The target is an AprI/Inh family metalloprotease inhibitor from an unclassified Brevundimonas. The site is a stretch of its β-strands together with neighbouring loops and the C-terminal tail, and the binder is a 116-residue nanobody (VHH).

Target sequence: MTTSASTPSQAVPQDAVGLWRISIAGDARGCLLALNLNAANGGYGLLLEDCRLPELSKARSWRMTPSGLELRDEGGAVLTRLGRQTVDAYRAEGGGPAYLMARAPLT

Starting nanobody: EVQLVESGGGLVQAGGSLGLSCSASGLTLSINLNGWYRQAPGKQREFVARIFIDGTKSYADTVKGRFTISRDNAKNTVYLQMNSLKPEDTAVYYCSSIDESQGFYWGQGTLVTVSS

Co-folded model of the target and the binder:
């Protein structure tokens, strides 16, 4: 389903396309993260820019999950799962680093 | 239709210089984050240089002082001037453009070969 209305309970991959900033609370710098819909390693492609978060620098692809999205390494292993808080904000789930992901406007 | 087209690649002797261009259509580069990456045979694509909307530039440590990124908004074109080239600079060079809402785009690449 690629054209569903954007709501908290039902998101499609197009909703996540674009530029984000991902950080951990207390870090002065994070990563810029651009999400695409090109096919990559069983998911969609991504590009990291200016990334100061070492574990996240391994990210190579992403895909939608029922609660949000996940970032995966080159081998397809999940690096982090991010739960959708709003249309413009995601937050890490589980016991790893407490990532925050928000839209990063360029203008 | 979005298209990025690199040009200017070729064979050059070590110590030489080469200028690359990336022309865009379907995108307005002046409102995007633009950059250059390169991929040597058998290696992962690596960051080379980027230029922000405000003109701020950053470079990979391996090229700092030798390469210069620039942008001509009127021509919708981004450039990479490469000086003091080394054999390890041999790679396919890709331009990139990141649009805040449409995601990112790559060009098809232009080959740079630096002979010793």
């Amino acid at each position: 389903m690629t054209t569903s209305a954007s709501t908290p309970s039902q998101a499609v991959p197009q909703d996540a396309v674009g530029l984000w900033r991902i950080s951990i609370a207390g870090d002065a710098r994070g990563c810029l993260l651009a999400l695409n819909l090109n096919a990559a390693n069983g998911g969609y492609g991504l590009l990291l820019e200016d990334c100061r978060l070492p574990e996240l620098s391994k990210a190579r692809s992403w895909r939608m999950t029922p609660s949000g999205l996940e970032l995966r390494d080159e081998g397809g292993a999940v690096l982090t799962r991010l739960g959708r808080q709003t249309v413009d904000a995601y937050r890490a789930e589980g016991g790893g680093p407490a990532y925050l992901m928000a839209r990063a406007p360029l203008t | 239709e979005v298209q990025l087209v690199e040009s200017g690649g070729g064979l050059v002797q070590a110590g030489g210089s080469l200028g690359l261009s990336c022309s865009a259509s379907g995108l307005t580069l002046s409102i995007n984050l633009n950059g250059w990456y390169r991929q040597a045979p058998g290696k992962q694509r690596e960051f080379v240089a980027r230029i922000f909307i405000d003109g701020t530039k950053s470079y990979a440590d391996t090229v700092k002082g030798r390469f210069t990124i620039s942008r001509d908004n009127a021509k919708n074109t981004v450039y990479l001037q490469m000086n003091s080239l080394k054999p390890e600079d041999t790679a396919v060079y890709y331009c990139s453009s990141i649009d805040e809402s449409q995601g990112f785009y790559w060009g098809q690449g232009t080959l740079v070969t630096v002979s010793s």

Every structure and effect on binding described here is a computed estimate, plausible but never measured. Residues are numbered sequentially along each chain, not by an antibody scheme.

In the starting model, the binder's CDR3 lies across the site through I98, E100 and F104. Binder L33 and I53 meet L106 in the target's tail, framework residues Y37 and W106 rest on target L47, and binder R50 forms a salt bridge with target E49.

## Step 1: I98K/E100M/F104G

Binding-wise, the I98K/E100M/F104G variant is predicted to be severely impaired. All three positions are in CDR3. Before the change, I98 sits against target L19, A34, L47 and E49, E100 hydrogen-bonds to the backbone of target L19 and L106, and F104 covers a patch including target A34, N36 and L47. The variant cannot be placed reliably, so its contacts are unknown. Losing an aromatic ring and putting a charge among mostly nonpolar neighbours are both plausible costs, but their effects cannot be separated.

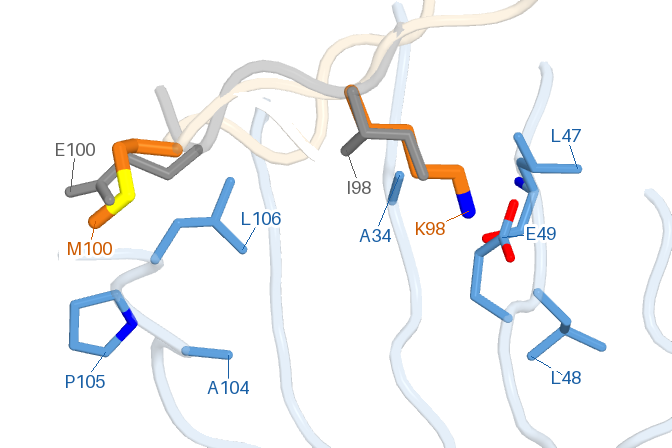
Binder mutations E100M and I98K overlaid near target A34, L47, E49 and L106, with old side chains gray, new ones orange and target residues blue. Throughout, dashed lines are the polar contacts of just the one model drawn; the text goes by what most predictions agree on, which may be fewer bonds.

## Step 2: S58R

The predicted grip of the S58R variant on the target loosens sharply. In the starting design, CDR2 residue S58 makes no lasting contact with the target. An arginine here might be expected to reach target D50, although target R52 is also nearby and could repel it. No dependable pose emerges to show either interaction.

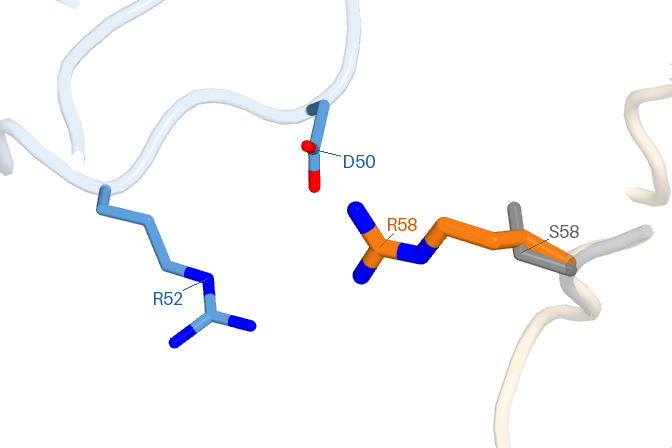
Binder S58R overlaid beside target D50 and R52.

## Step 3: G103N

Modelling suggests that, upon G103N, the binder loses much of its affinity. This CDR3 glycine only brushes target V17, G18, L35 and N36. Asparagine needs more room and allows fewer backbone shapes, which may not suit the loop as it sits in the starting design. The variant's own placement is too uncertain to confirm this.

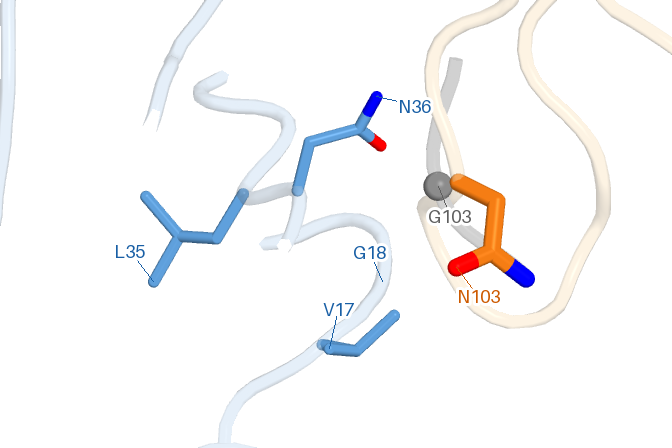
Binder G103N overlaid among target V17, G18, L35 and N36.

## Step 4: N32S/E100R/Q102R

The binder is modified through N32S/E100R/Q102R, and its computed affinity falls steeply. Originally, N32 in CDR1 grazes target L106 and Q102 in CDR3 grazes target V17 and N36, while E100 is much more engaged, lying against target P105 and L106. Reversing the charge at position 100 is a natural suspect, but with three mutations and no trustworthy pose, none can be singled out.

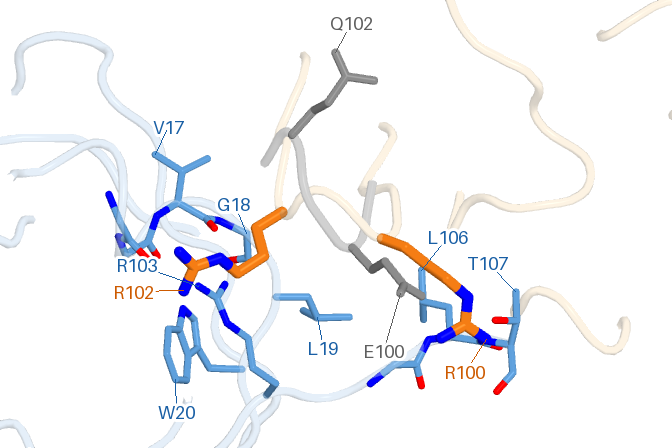
Binder E100R and Q102R overlaid near target D15, V17, L19, R103 and L106.

## Step 5: F52N

In predicted binding, the F52N variant is badly impaired relative to the starting design, and it finds no convincing position on the target. F52 in CDR2 has no persistent target contact in the starting pose, so the contacts do not explain the loss.

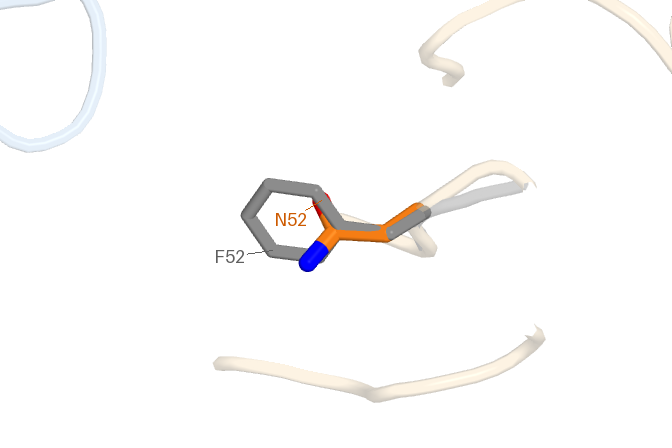
Binder F52N in overlay, with no target residue close enough to be drawn.

## Step 6: I53A/D99Y/E100D

The modelled grip of the I53A/D99Y/E100D variant loosens greatly. CDR2 residue I53 and CDR3 residue E100 both lean on target L106 in the starting design, while D99 skims target G18 and L19. Shortening the first two side chains could release the target's tail, and tyrosine adds considerable bulk to the loop. These remain possibilities, since the variant's binding mode is unresolved.

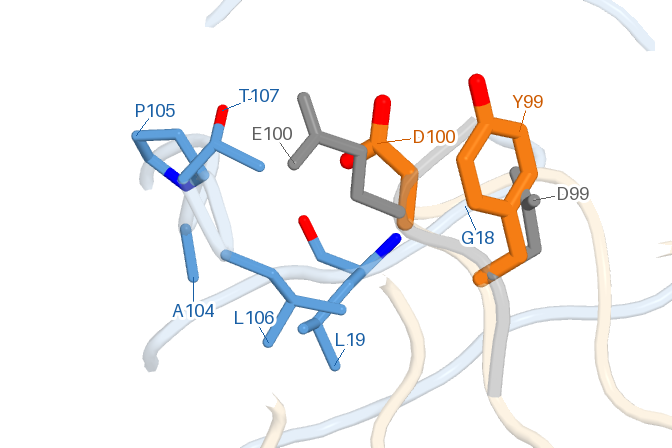
Binder E100D and D99Y overlaid near target G18, L19, P105 and L106.

## Step 7: L29F

Upon L29F, modelling suggests a large loss of affinity and gives no reliable complex. L29 in CDR1 has no regular partner on the target, so no lost contact accounts for this. The larger ring might disturb the packing of CDR1 itself. The starting nanobody remains the best design so far.

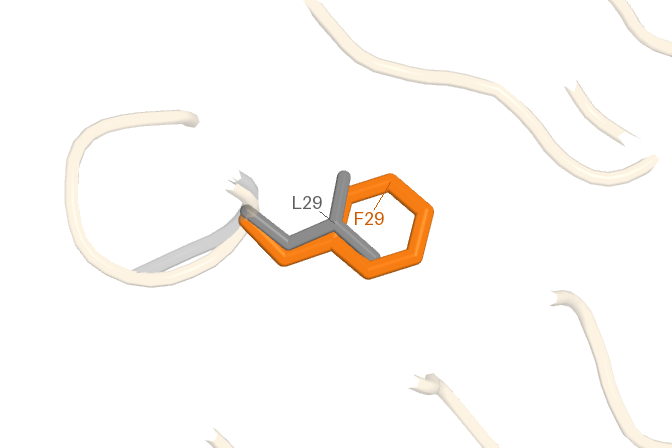
Binder L29F in overlay, with no target residue near enough to appear.

## Step 8: S58R/Q102R/G103N

The binder is modified through S58R/Q102R/G103N, and its predicted affinity rises. Where serine had no partner, R58 now lies against target L32 and forms a salt bridge with target D50. In CDR3, glancing contacts give way to specific ones. R102 forms a salt bridge with target D15 and a backbone hydrogen bond to target Q14, although it also sits against the like-charged target R103. N103 hydrogen-bonds to target Q14 as well.

The whole pose shifts. Binder L33 and F52 gain contact with target L19, and binder F47 with target E49. Meanwhile binder I98 leaves target L19 and A34, and binder R50 loses its packing against target E49.

S58R and G103N each score poorly alone, and Q102R belongs to the unfavourable combination in step 4. Together, they may support a new pose by reaching acidic residues in two separate parts of the site. All three are carried forward in the best design so far.

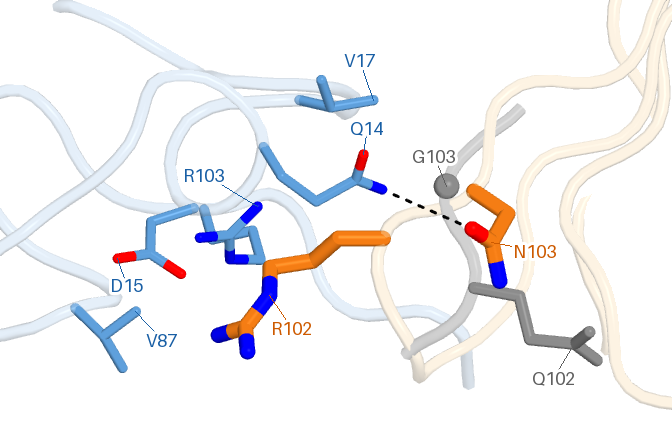
Binder Q102R and G103N overlaid near target Q14, D15, V17, V87 and R103.

## Step 9: R102Y

Binding-wise, the R102Y variant is expected to be heavily impaired compared with the new best design so far. Tyrosine removes the positive charge beside target R103, but it cannot form the salt bridge with target D15, and the pose becomes uncertain. A large side chain alone is apparently not enough here.

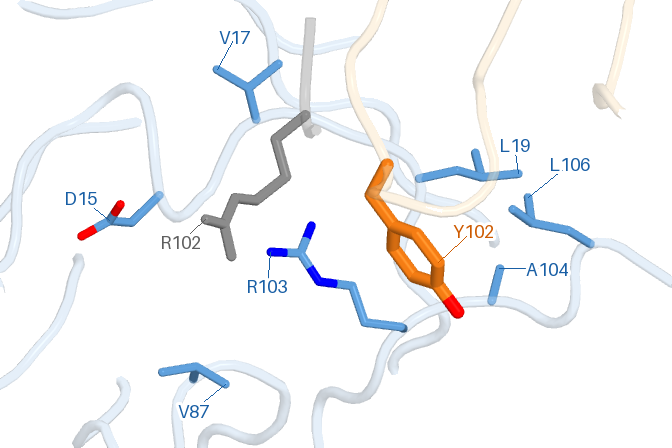
Binder R102Y with target D15, V17, V87 and R103.

## Step 10: I98E

The computed grip of the I98E variant loosens drastically. In the best design so far, I98 in CDR3 rests on target G18. Glycine offers mainly a bare backbone surface, so a glutamate there would probably shed water without finding a countercharge. No credible pose is available to check this, but it fits step 1, where a variant carrying the opposite charge at this position also fares badly.

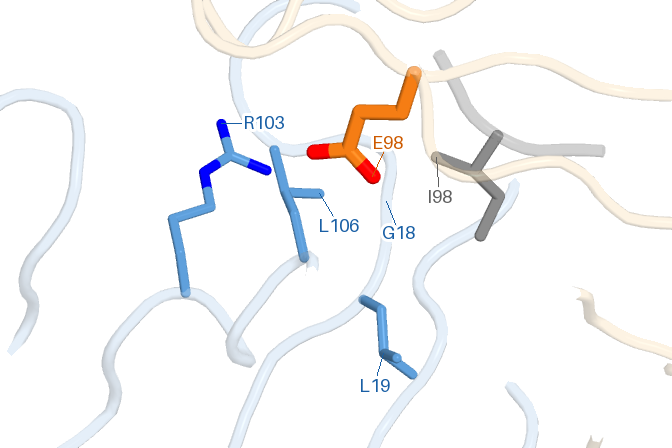
Binder I98E with target G18, L19, R103 and L106.

## Step 11: R102Q

Modelling suggests that, upon R102Q, the binder loses a great deal of affinity. The mutation restores the original glutamine while keeping R58 and N103, so it isolates one part of step 8. Glutamine can form hydrogen bonds but has no charge to pair with target D15, and the complex is no longer well defined. In this background, the predicted gain depends on R102, though that does not show that Q102R would suffice alone.

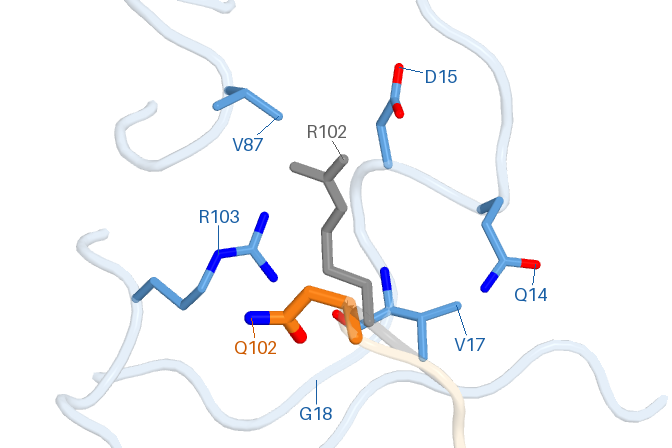
Binder R102Q overlaid near target Q14, D15, V17 and R103.

## Step 12: R102T

The binder is modified through R102T, and its expected affinity falls far below that of the best design so far. Threonine is short, branched and neutral, a poor substitute for arginine opposite target D15, and the variant has no secure placement. Three neutral residues of different shapes now give the same outcome, which suggests that position 102 needs positive charge, perhaps together with arginine's reach.

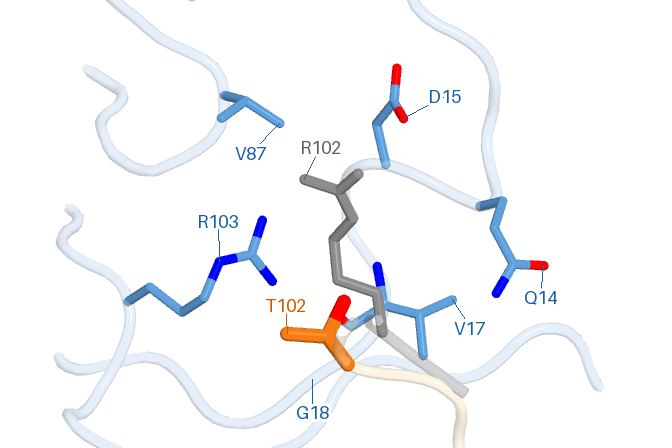
Binder R102T overlaid near target Q14, D15, V87 and R103.

## Step 13: L33I/I53V/F104L

In modelled binding, the L33I/I53V/F104L variant is strongly impaired. In the best design so far, L33 touches target L19 and L106, I53 lies along target L106 and T107 with a backbone hydrogen bond to the former, and F104 covers target V17, A34 and N36. Each replacement stays hydrophobic but alters branching or size, and the variant cannot be positioned with confidence. Shape therefore seems to matter at one or more of these positions.

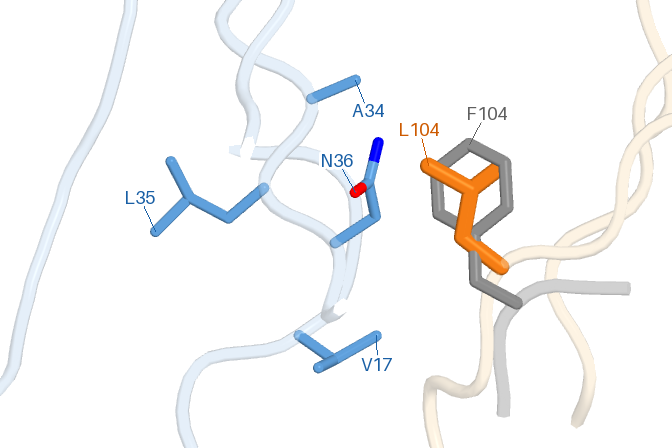
Binder F104L with target V17, A34, L35 and N36.

## Step 14: F52N

The predicted grip of the F52N variant, this time built on S58R/Q102R/G103N, tightens. The phenylalanine's contact with target L19 is lost, and the asparagine only lightly touches target L106 and T107. Elsewhere, binder R58 gains a salt bridge with target E49, while binder Y37 loses its hydrogen bond to that residue and binder I53 no longer presses on target T107.

The asparagine's own contacts hardly explain the gain. A smaller residue may let CDR2 settle so that R58 reaches both target E49 and D50. That would be consistent with step 5, where the same mutation has no R58 to assist, although the loss there stays unexplained. F52N joins the best design so far.

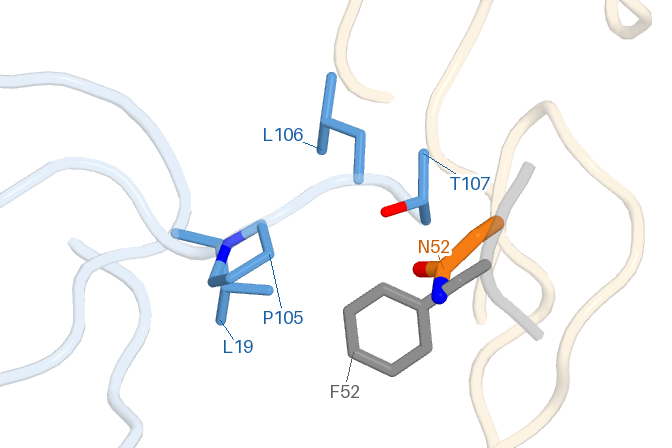
Binder F52N with target L19, P105, L106 and T107.

## Step 15: R50S/I53T/N103D

Upon R50S/I53T/N103D, modelling indicates a steep loss of affinity. Beforehand, R50 in CDR2 lies against target L19 and pairs with target E49, I53 has only slight contact with target L106, and N103 hydrogen-bonds to target Q14. Serine cannot keep the salt bridge, and aspartate adds negative charge to a loop that engages acidic target residues. Either could contribute, but the mutations come together and yield no interpretable pose.

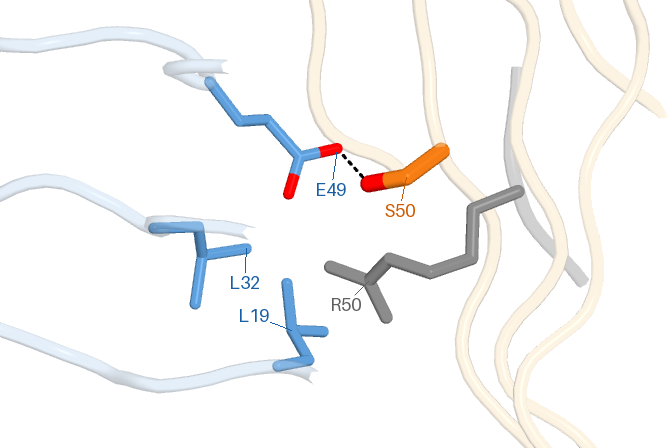
Binder R50S with target L19, L32 and E49.

## Step 16: N52P

The binder is modified through N52P, and its predicted affinity falls sharply. N52 makes only marginal contact with target L106 and T107, so losing it seems too little to explain why the pose becomes unreliable. Proline restricts the backbone and lacks an amide hydrogen, and it may distort CDR2, which carries R50 and R58. The asparagine is kept.

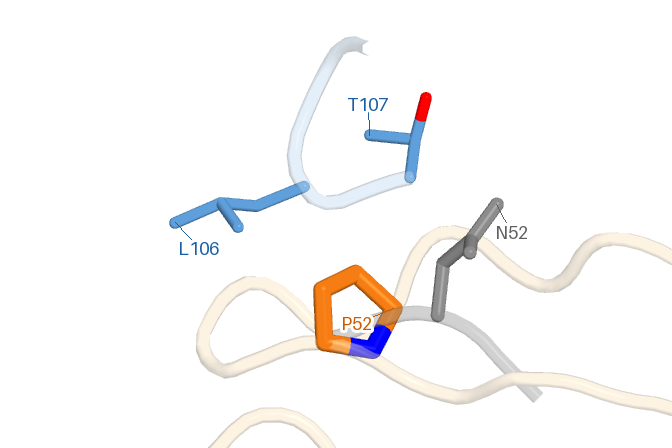
Binder N52P with target L106 and T107.

## The resulting design

The best design overall is that of step 14, carrying F52N/S58R/Q102R/G103N. It is predicted to bind far better than the starting nanobody, and its interface is modelled with confidence.

Final sequence: EVQLVESGGGLVQAGGSLGLSCSASGLTLSINLNGWYRQAPGKQREFVARINIDGTKRYADTVKGRFTISRDNAKNTVYLQMNSLKPEDTAVYYCSSIDESRNFYWGQGTLVTVSS

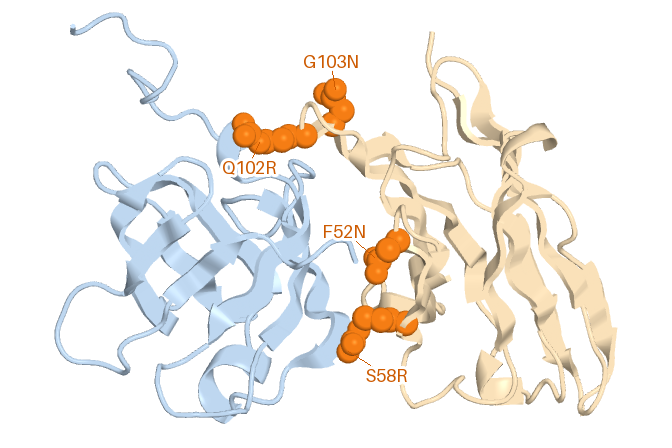
The whole final complex, with the target pale blue, the binder pale orange and the side chains that differ from the start shown as orange spheres.

## What this target wants from a binder

The predictions favor long, positively charged side chains facing two acidic patches. In CDR2, R50 pairs with target E49, and R58 with target E49 and D50. In CDR3, R102 pairs with target D15 and D88 despite the nearby target R103, while N103 supplies a neutral hydrogen bond to target Q14. R102 has the firmest support, since tyrosine, glutamine and threonine each bring a large predicted loss. Binder D61 adds a salt bridge of the opposite polarity with target R52.

Between these charges, the models favor well-fitted hydrophobic residues: binder L33 on target L19 and L106, I98 on target G18, F104 on target V17, A34 and N36, and framework Y37 and W106 on target L47. At position 52, asparagine is preferred to phenylalanine only with the step 8 mutations in place.

The predictions argue against glutamate at 98, proline at 52 and neutral residues at 102 in the shifted pose. Less directly, because those mutations come in groups, they also discourage shrinking R50 or F104. These preferences depend on the background: three of the four mutations retained are predicted to be harmful when made alone in the starting design, so they are best carried as a set.